# Design review: a minibinder for a CxC6-like cysteine cluster

Target, a CxC6-like cysteine cluster associated with a KDZ domain-containing protein from Sistotremastrum (possibly one domain of the protein): MCQRVMTGQKYVCGHFIPVQVAATIDCGNRRCEKSINHPDHCHRVGCTTRWGPDKEQIVETVAQRCRSCESFEHGHADRR

Starting binder, 68 residues: SPSIFEEFLDILEEFKGNKNIRLQFEGKEYTVREMIEKAEKYDFSSVSDRIIKYIYKQIKILKKLKNQ

Folding the sequences together gives this model.
Amino acid sequence: MCQRVMTGQKYVCGHFIPVQVAATIDCGNRRCEKSINHPDHCHRVGCTTRWGPDKEQIVETVAQRCRSCESFEHGHADRR
Amino acid sequence: SPSIFEEFLDILEEFKGNKNIRLQFEGKEYTVREMIEKAEKYDFSSVSDRIIKYIYKQIKILKKLKNQ
Repeated sequence: MCQRVMTGQKYVCGHFIPVQVAATIDCGNRRCEKSINHPDHCHRVGCTTRWGPDKEQIVETVAQRCRSCESFEHGHADRR
Repeated sequence: SPSIFEEFLDILEEFKGNKNIRLQFEGKEYTVREMIEKAEKYDFSSVSDRIIKYIYKQIKILKKLKNQ
């Protein structure tokens, strides 16, 4: 499967928050719809339509908990 | 800076035969060869902080991919 390299931020809670696609790694497989090698008029069954796991590239560390971790810790009106 | 630009061209040259890696720049995808051509034509006398940060990020990505 083709993969994306995502740049993003890593928070003190250990979570990576993606910001931008920085690069694409093409698997070269003709049966992968994400690959430039995939035929324009493919009639084959079972061609992959999905991205593989993203590669994470940290471009910034943030000395805070991510938004989700802060929301959980501080409680919120929607506890119910 | 000229040194970060030269480092970018050096690492791009290491990947110029790799047709499977495409780089994002300003909302578009480019092959490594296309990025070399673009970087060679770029007027760096007015390079913004945004472009310098982009170059630095791409160098780190390519170095990481080189070790795979």

The site is mostly β-strand, and the binder meets it in two ways. Its first strand and the preceding loop run alongside a target strand, with binder N20, R22 and Q24 making backbone hydrogen bonds to target D26, T24 and A22, respectively. Binder R22 also forms a salt bridge with target D26, and binder E29 hydrogen-bonds to target T24. Next to this pairing, the binder's third helix lies across target V5, A22 and the stretch from K55 to V59.

All structures and binding effects here are computed, not measured. Each trial mutates the parent, meaning the best design so far. Mutations always refer to the binder, and target residues are marked as such.

## The paired strand and the third helix

Trial 1 is Q24H. Binder Q24 packs against target V21 and A22 and shares a backbone hydrogen bond with A22. With Q24H in place, predicted binding rises. Histidine keeps those contacts, adds packing against target A23 and hydrogen-bonds to target T24. Its flat, polar ring probably suits a strand where small nonpolar side chains sit beside a hydroxyl. This variant becomes the parent.

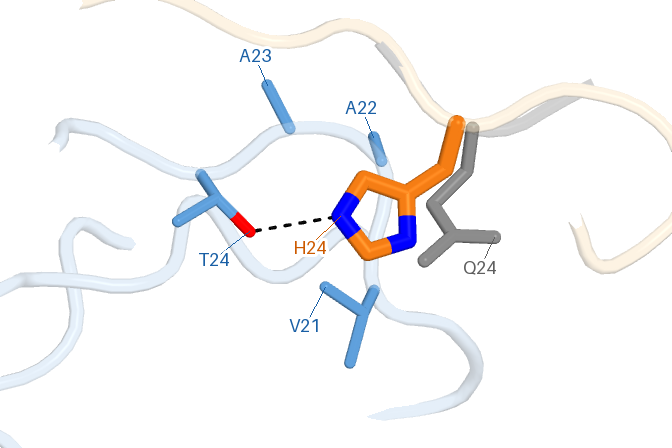
Q24H beside target V21, A22, A23 and T24, with the old side chain in gray, the new one in orange and target residues in blue. The close-ups each come from a single predicted structure, whose polar contacts are dashed; the text counts only contacts that most of the models share.

Trial 2 is K64P, in the third helix, where the lysine hydrogen-bonds to the backbone of target E56. Predicted affinity after K64P is reduced. Proline only grazes target Q57, and binder Q68 loses its hydrogen bond to target K55, although binder I61 gains contact with target T7. Proline cannot donate a hydrogen bond and likely distorts the end of the helix. The parent stays.

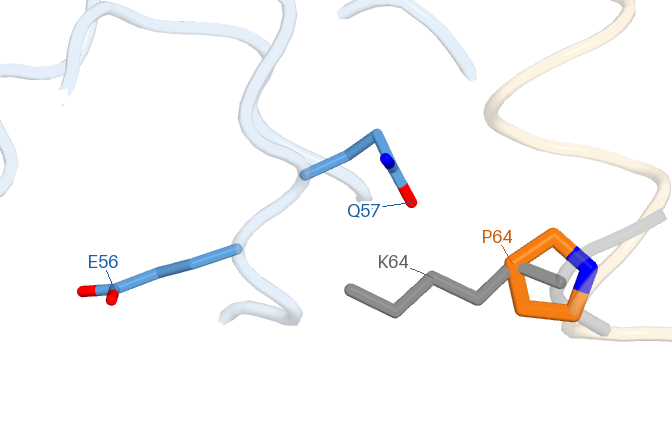
K64P with target E56 and Q57.

Trial 3 is K57A+K60R. Binder K57 packs against target V59, while K60 just brushes target Q57. Carrying both mutations, the binder is predicted to bind better than the parent. A57 makes only glancing contact with target T7, Q57 and V59, and R60 remains marginal. Binder K64 trades the backbone of target E56 for a hydrogen bond to target Q57, and binder Q68 lets go of target K55. The contacts do not explain the gain, and neither mutation can be credited alone. Both are carried forward.

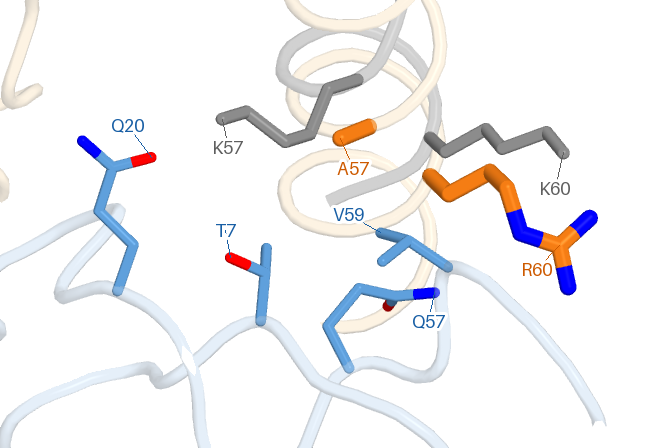
K57A+K60R with target T7, Q20, Q57 and V59.

## The first helix and both sides of the interface

Trial 4 is E6S, at a first-helix position with no stable target contact. With E6S, predicted binding holds steady. Serine makes no contact either, so this charge seems to matter little to the interface. The parent is kept.

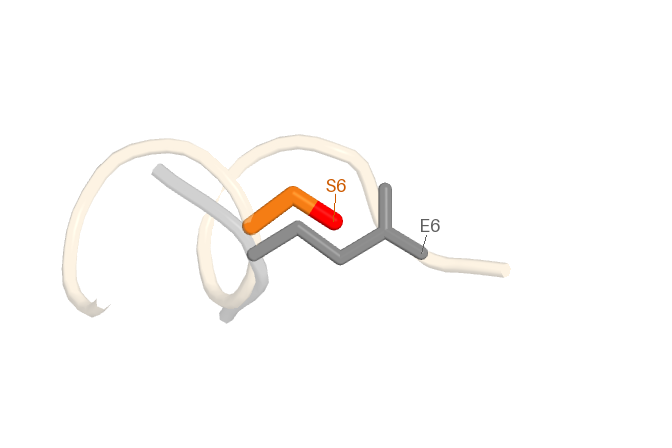
E6S, with no target residue near enough to draw.

Trial 5 is N20I+H24Q+R60K. Binder N20 pairs with the backbone of target D26, H24 engages target V21 through T24, and R60 lightly touches target Q57. The predicted change in binding is a decrease. I20 keeps the backbone bond and packs against target D26, K60 stays peripheral, and Q24 gives up the contacts with target A23 and T24. Binder I21 picks up target I25 as binder L65 loses it. Undoing trial 1 is a plausible cause, though the other two mutations may contribute. The set is dropped.

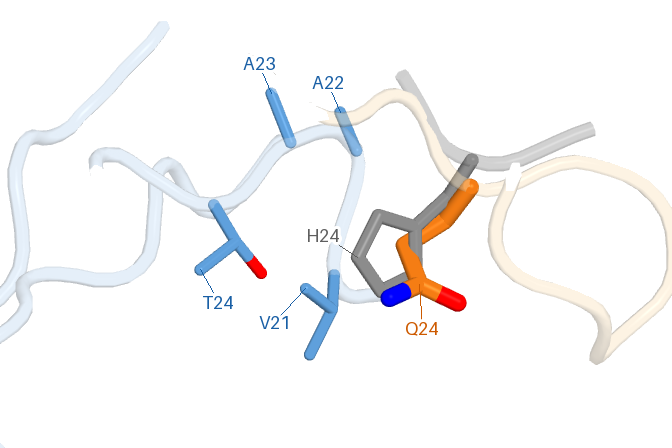
H24Q with target V21, A22, A23 and T24.

Trial 6 is I4V+Q58L+L65E. Binder I4 has no lasting target contact, Q58 hydrogen-bonds to the backbone of target A22, and L65 packs against target I25 and K55. With these mutations, the complex is predicted to form more readily. V4 stays off the interface, L58 packs against target A22, and E65 keeps contact with target I25 while forming a salt bridge with target K55. Binder Y54 now packs against target Q20 and A22, and binder R60 against target Q57. Glutamate seems well matched to its site, offering methylenes to an isoleucine and a negative charge to a lysine, but its share of the gain is not isolated. All three mutations enter the parent.

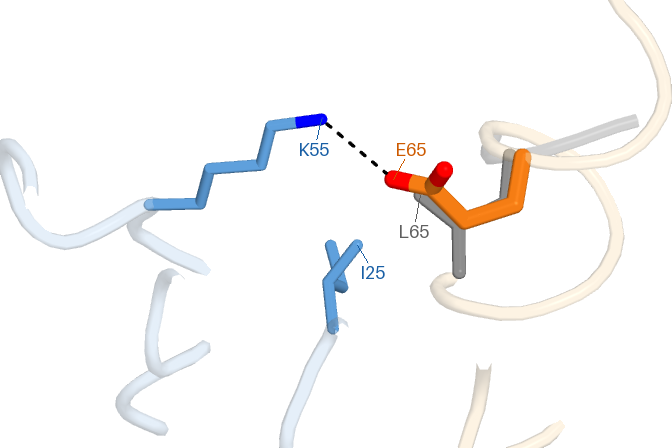
L65E with target I25 and K55.

Trial 7 is N20F, at the loop residue whose backbone bonds to target D26. With N20F in place, predicted binding stays level. The bond survives and the ring adds packing against target D26 and G28, to no evident benefit. What this position supplies is probably its backbone. N20 is retained.

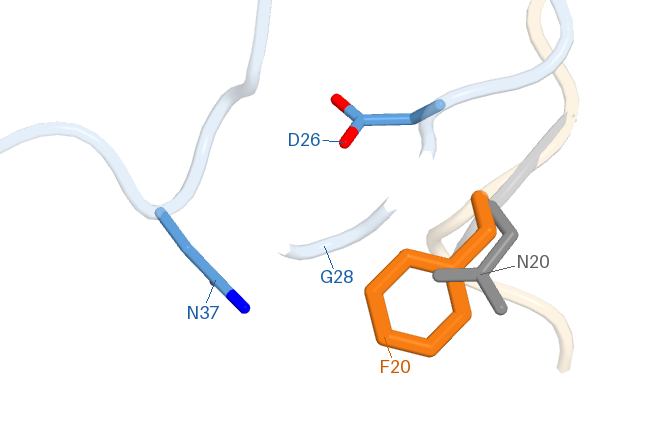
N20F with target D26, G28 and N37.

## Where the strand and helix meet the target sheet

Trial 8 is I21Q+K53F+I61Y. Binder I21 grazes target T24, K53 grazes target V59 and E60, and I61 packs against target V5 and Q57. Predicted affinity after these mutations is sharply reduced. The variant has no reliable docked arrangement, so its contacts cannot be read. Tyrosine may be too bulky for the space I61 fills, or glutamine may unsettle the binder's strand, but neither idea is tested separately. The parent stands.

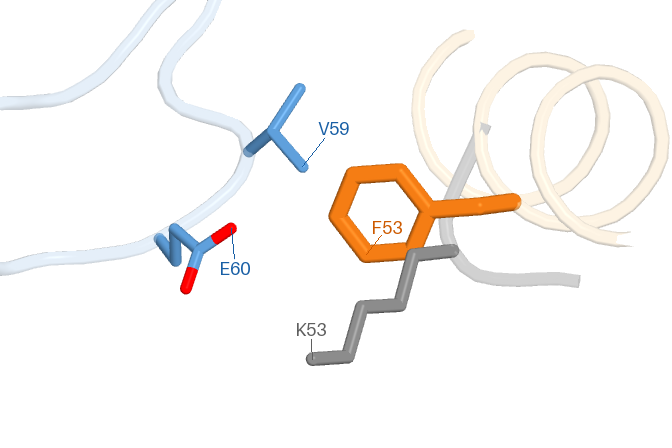
K53F with target V59 and E60, the variant laid onto the parent's pose.

Trial 9 is I21L+L23A+I61M. Binder I21 and L23 lightly touch the target strand between A22 and T24, and I61 rests on target V5 and Q57. Carrying this set, the binder is predicted to bind far worse than the parent. L21 and A23 remain marginal, and M61 keeps the same partners as isoleucine. Elsewhere, binder N20 gains packing on target D26, but binder Y54 loses target Q20, and binder R60 and K64 both lose target Q57. Shrinking L23 may remove internal support for the helix, or methionine may seat it differently. None is kept.

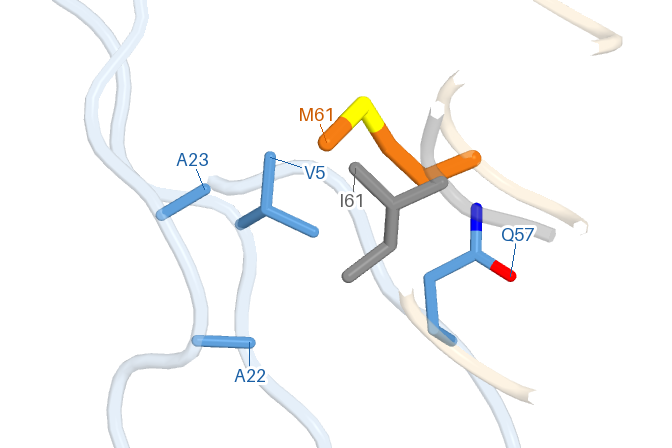
I61M with target V5, A22, A23 and Q57.

Trial 10 is N18A+Y54L. Binder N18 is a loop residue without steady target contact, and Y54 packs against target Q20 and A22. With N18A+Y54L, predicted binding weakens greatly. The binder shifts on the target: A18 grazes target I25, and L54 reaches only target A22. Binder N20 and I21 gain some packing, but the hydrogen bonds from binder N20 to target D26 and from binder E29 to target T24 disappear, as does binder L58's contact with target A22. Either the lost aromatic ring or an altered loop could cause the move. The parent is unchanged.

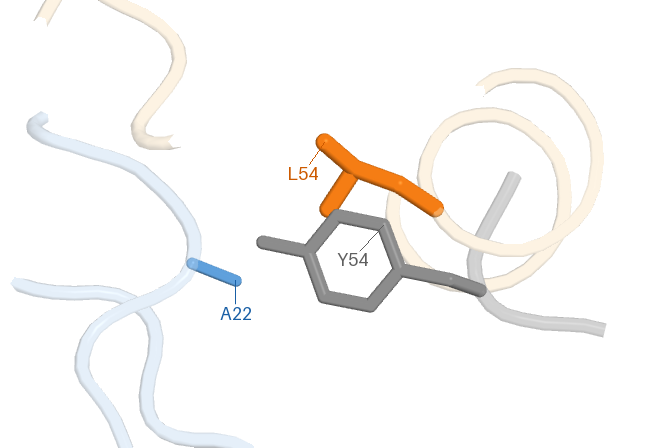
Y54L with target A22, the old binder laid onto the new pose.

Trial 11 is Y54F+E65D+Q68N. Binder Y54 lies on target Q20 and A22, E65 engages target I25 and K55, and Q68 skims target K55. The predicted effect on binding is a decrease. F54 keeps both partners and adds target T7, and binder I21 gains target A23, but neither D65 nor N68 holds any target contact. Aspartate has glutamate's charge and one less methylene, so lost reach is a likely, though unisolated, explanation. The variant is set aside.

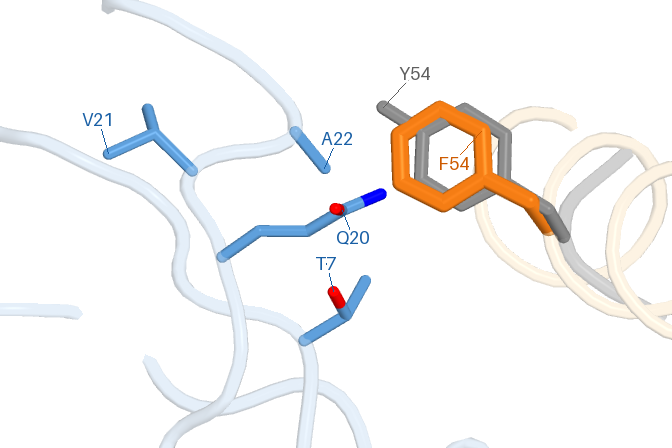
Y54F with target T7, Q20, V21 and A22.

## The binder's scaffold and the rim of the site

Trial 12 is V47L, in a loop that makes no stable target contact. With V47L, the complex is predicted to form about as readily as before. Leucine also stays clear of the target, and the extra carbon appears to be tolerated. The parent keeps V47.

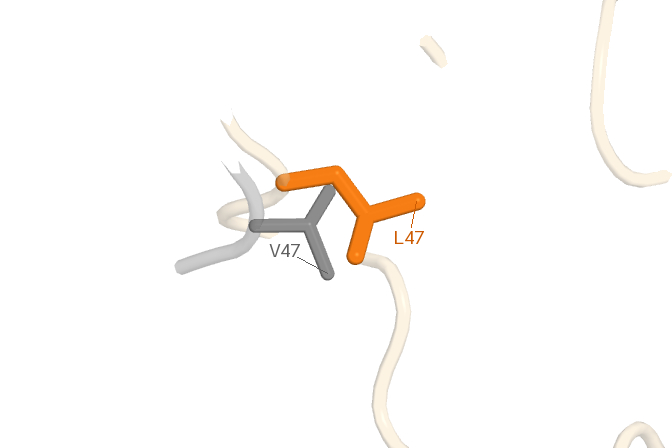
V47L, with no target residue close enough to show.

Trial 13 is I21T+E29D+K53D. Binder I21 brushes target T24, E29 hydrogen-bonds to that same threonine, and K53 brushes target V59 and E60. With these in place, predicted binding falls. T21 remains marginal, while D29 and D53 make no steady contact. Binder H24 loses target V21, A23 and T24, although binder N20 gains packing on target D26. Aspartate is probably too short at position 29, and at 53 it may be repelled by target E60. The mutations are not carried forward.

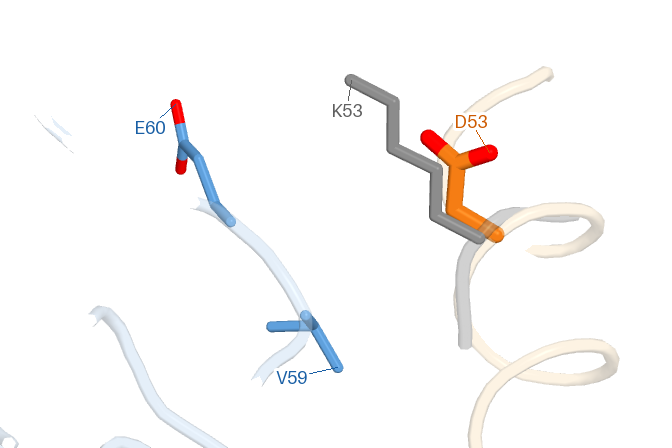
K53D with target V59 and E60.

Trial 14 is F8L+N20F. Binder F8 sits in the first helix without target contact, and N20 bonds to the backbone of target D26. Predicted affinity after F8L+N20F is essentially unchanged. L8 stays off the interface, while F20 keeps the backbone bond and packs against target D26, G28 and I36. As in trial 7, covering more of these target loops seems to earn nothing. The parent remains.

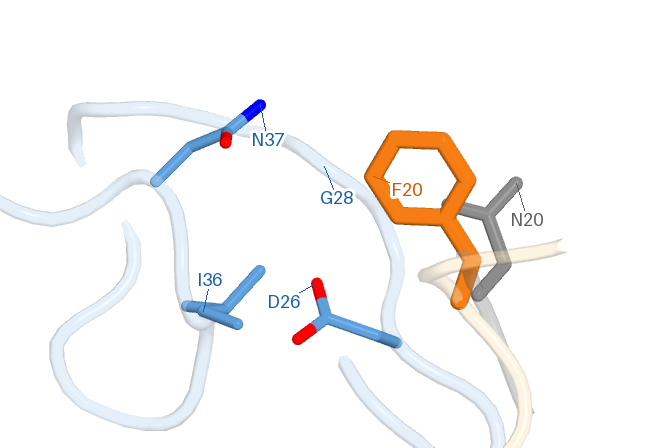
N20F with target D26, G28, I36 and N37.

Trial 15 is I55F, at a third-helix position with no lasting target contact. Carrying I55F, the binder is predicted to bind much like the parent. The ring does not engage the target either, which probably explains the lack of effect. I55 is retained.

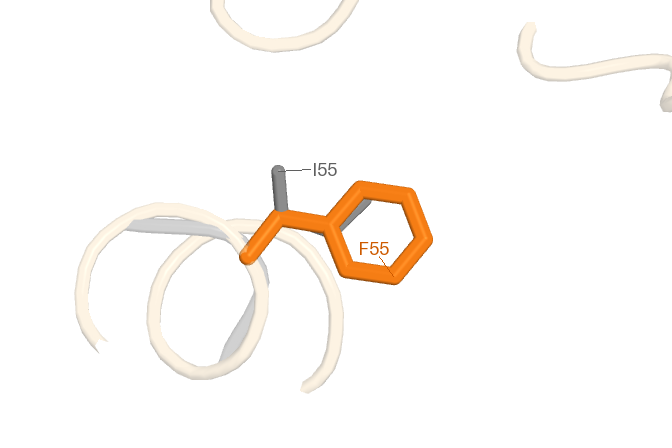
I55F, with no target residue within drawing range.

## The helix face over target V5, A22 and Q57

Trial 16 is N20I+I61N. Binder N20 pairs with target D26, and I61 packs against target V5 and Q57. With N20I+I61N, predicted binding weakens markedly. I20 preserves the backbone bond, but N61 loses target V5. Binder R60 and K64 release target Q57, and binder E65 releases target I25, while binder R22 gains a hydrogen bond to the backbone of target K34. Since position 20 accepts phenylalanine, the likelier cause is a short, polar side chain facing a nonpolar valine, though isoleucine at 20 is never tested alone. The pair is discarded.

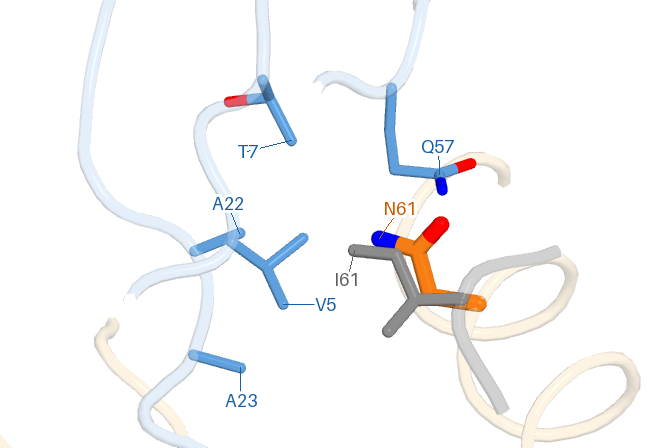
I61N with target V5, T7, A22, A23 and Q57.

Trial 17 is I61V, alone at the position that rests on target V5 and Q57. The predicted change in binding is a decrease. Valine touches both partners, while binder R60 swaps its packing on target Q57 for a hydrogen bond to the backbone of target I58. One carbon fewer probably leaves the space less well filled. Together with the methionine, tyrosine and asparagine variants, this suggests that shape matters here as well as hydrophobicity. The parent keeps I61.

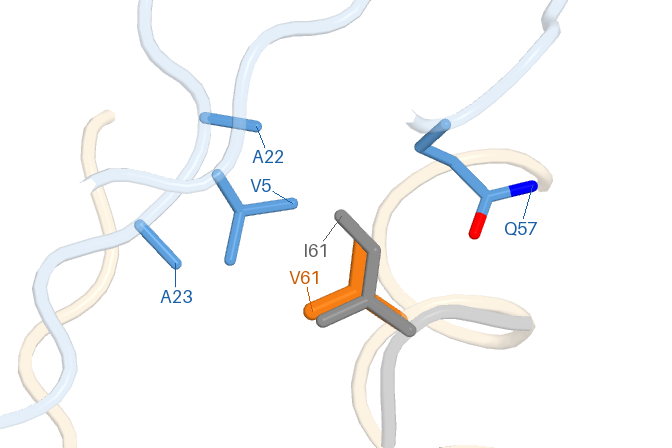
I61V with target V5, A22, A23 and Q57.

Trial 18 is F5K+L58Q. Binder F5 has no steady target contact, and L58 packs against target A22. With F5K+L58Q, the complex is predicted to form about as readily as the parent's. K5 makes no contact, Q58 restores the hydrogen bond to the backbone of target A22, and binder R60 again moves from target Q57 to the backbone of target I58. Packing and hydrogen bonding seem roughly interchangeable at 58, which hints that Q58L is not the main source of the gain in trial 6. The parent stays.

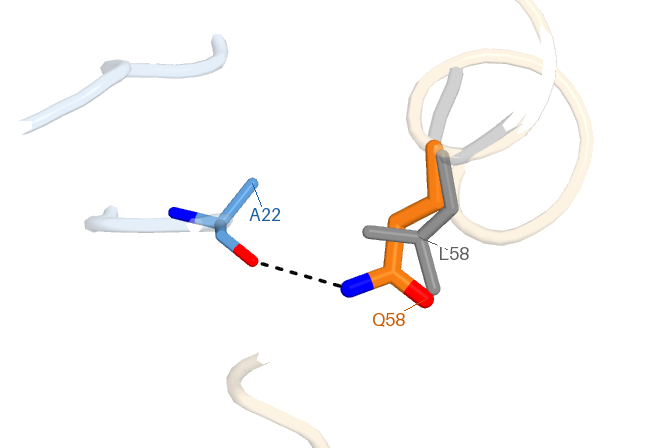
L58Q with target A22.

## The resulting design and what the target wants

The best design is the one from trial 6, carrying I4V+Q24H+K57A+Q58L+K60R+L65E. It is predicted to bind far better than the starting binder, and its interface is modelled with confidence.

Its sequence: SPSVFEEFLDILEEFKGNKNIRLHFEGKEYTVREMIEKAEKYDFSSVSDRIIKYIYALIRILKKEKNQ

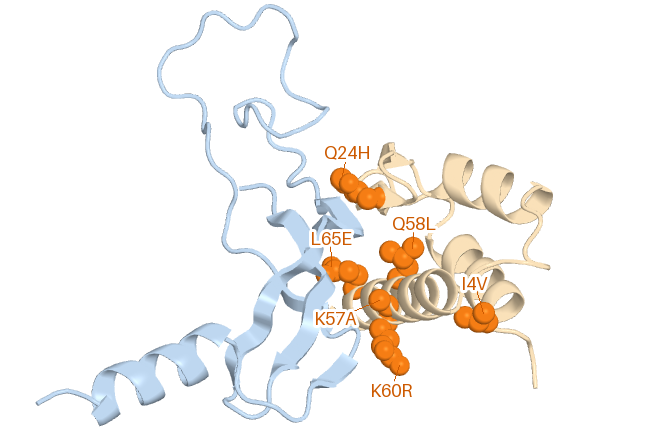
The whole final complex, with the target in pale blue, the binder in pale orange and side chains that differ from the start as orange spheres.

The predictions favor a binder that pairs with target A22, T24 and D26 through the backbone of positions 24, 22 and 20. Histidine at binder position 24 is the one improvement shown by a single mutation, adding both packing and a hydrogen bond. Binder R22 offers a positive charge to target D26, though it is never varied, and E29 has the length to reach target T24. A large aromatic side chain at binder position 20 brings no predicted advantage.

On the third helix, the predictions favor isoleucine at 61 against target V5 and Q57, and a long polar donor at 64 for target Q57. With less certainty, because the mutations come in groups, they favor an aromatic ring at 54 over target Q20 and A22, alanine at 57 together with arginine at 60, and glutamate at 65 spanning target I25 and K55. Position 58 appears to accept leucine or glutamine.

They argue against proline at binder position 64, against the replacements tried for I61, even valine, and probably against shortening E29 or E65 to aspartate. Binder I21 and L23 deserve caution despite their light target contact, since every variant that changes either has weaker predicted binding, always alongside other mutations. The substitutions tried at binder positions 5, 6, 8, 47 and 55, all away from the target, leave predicted binding about where it is.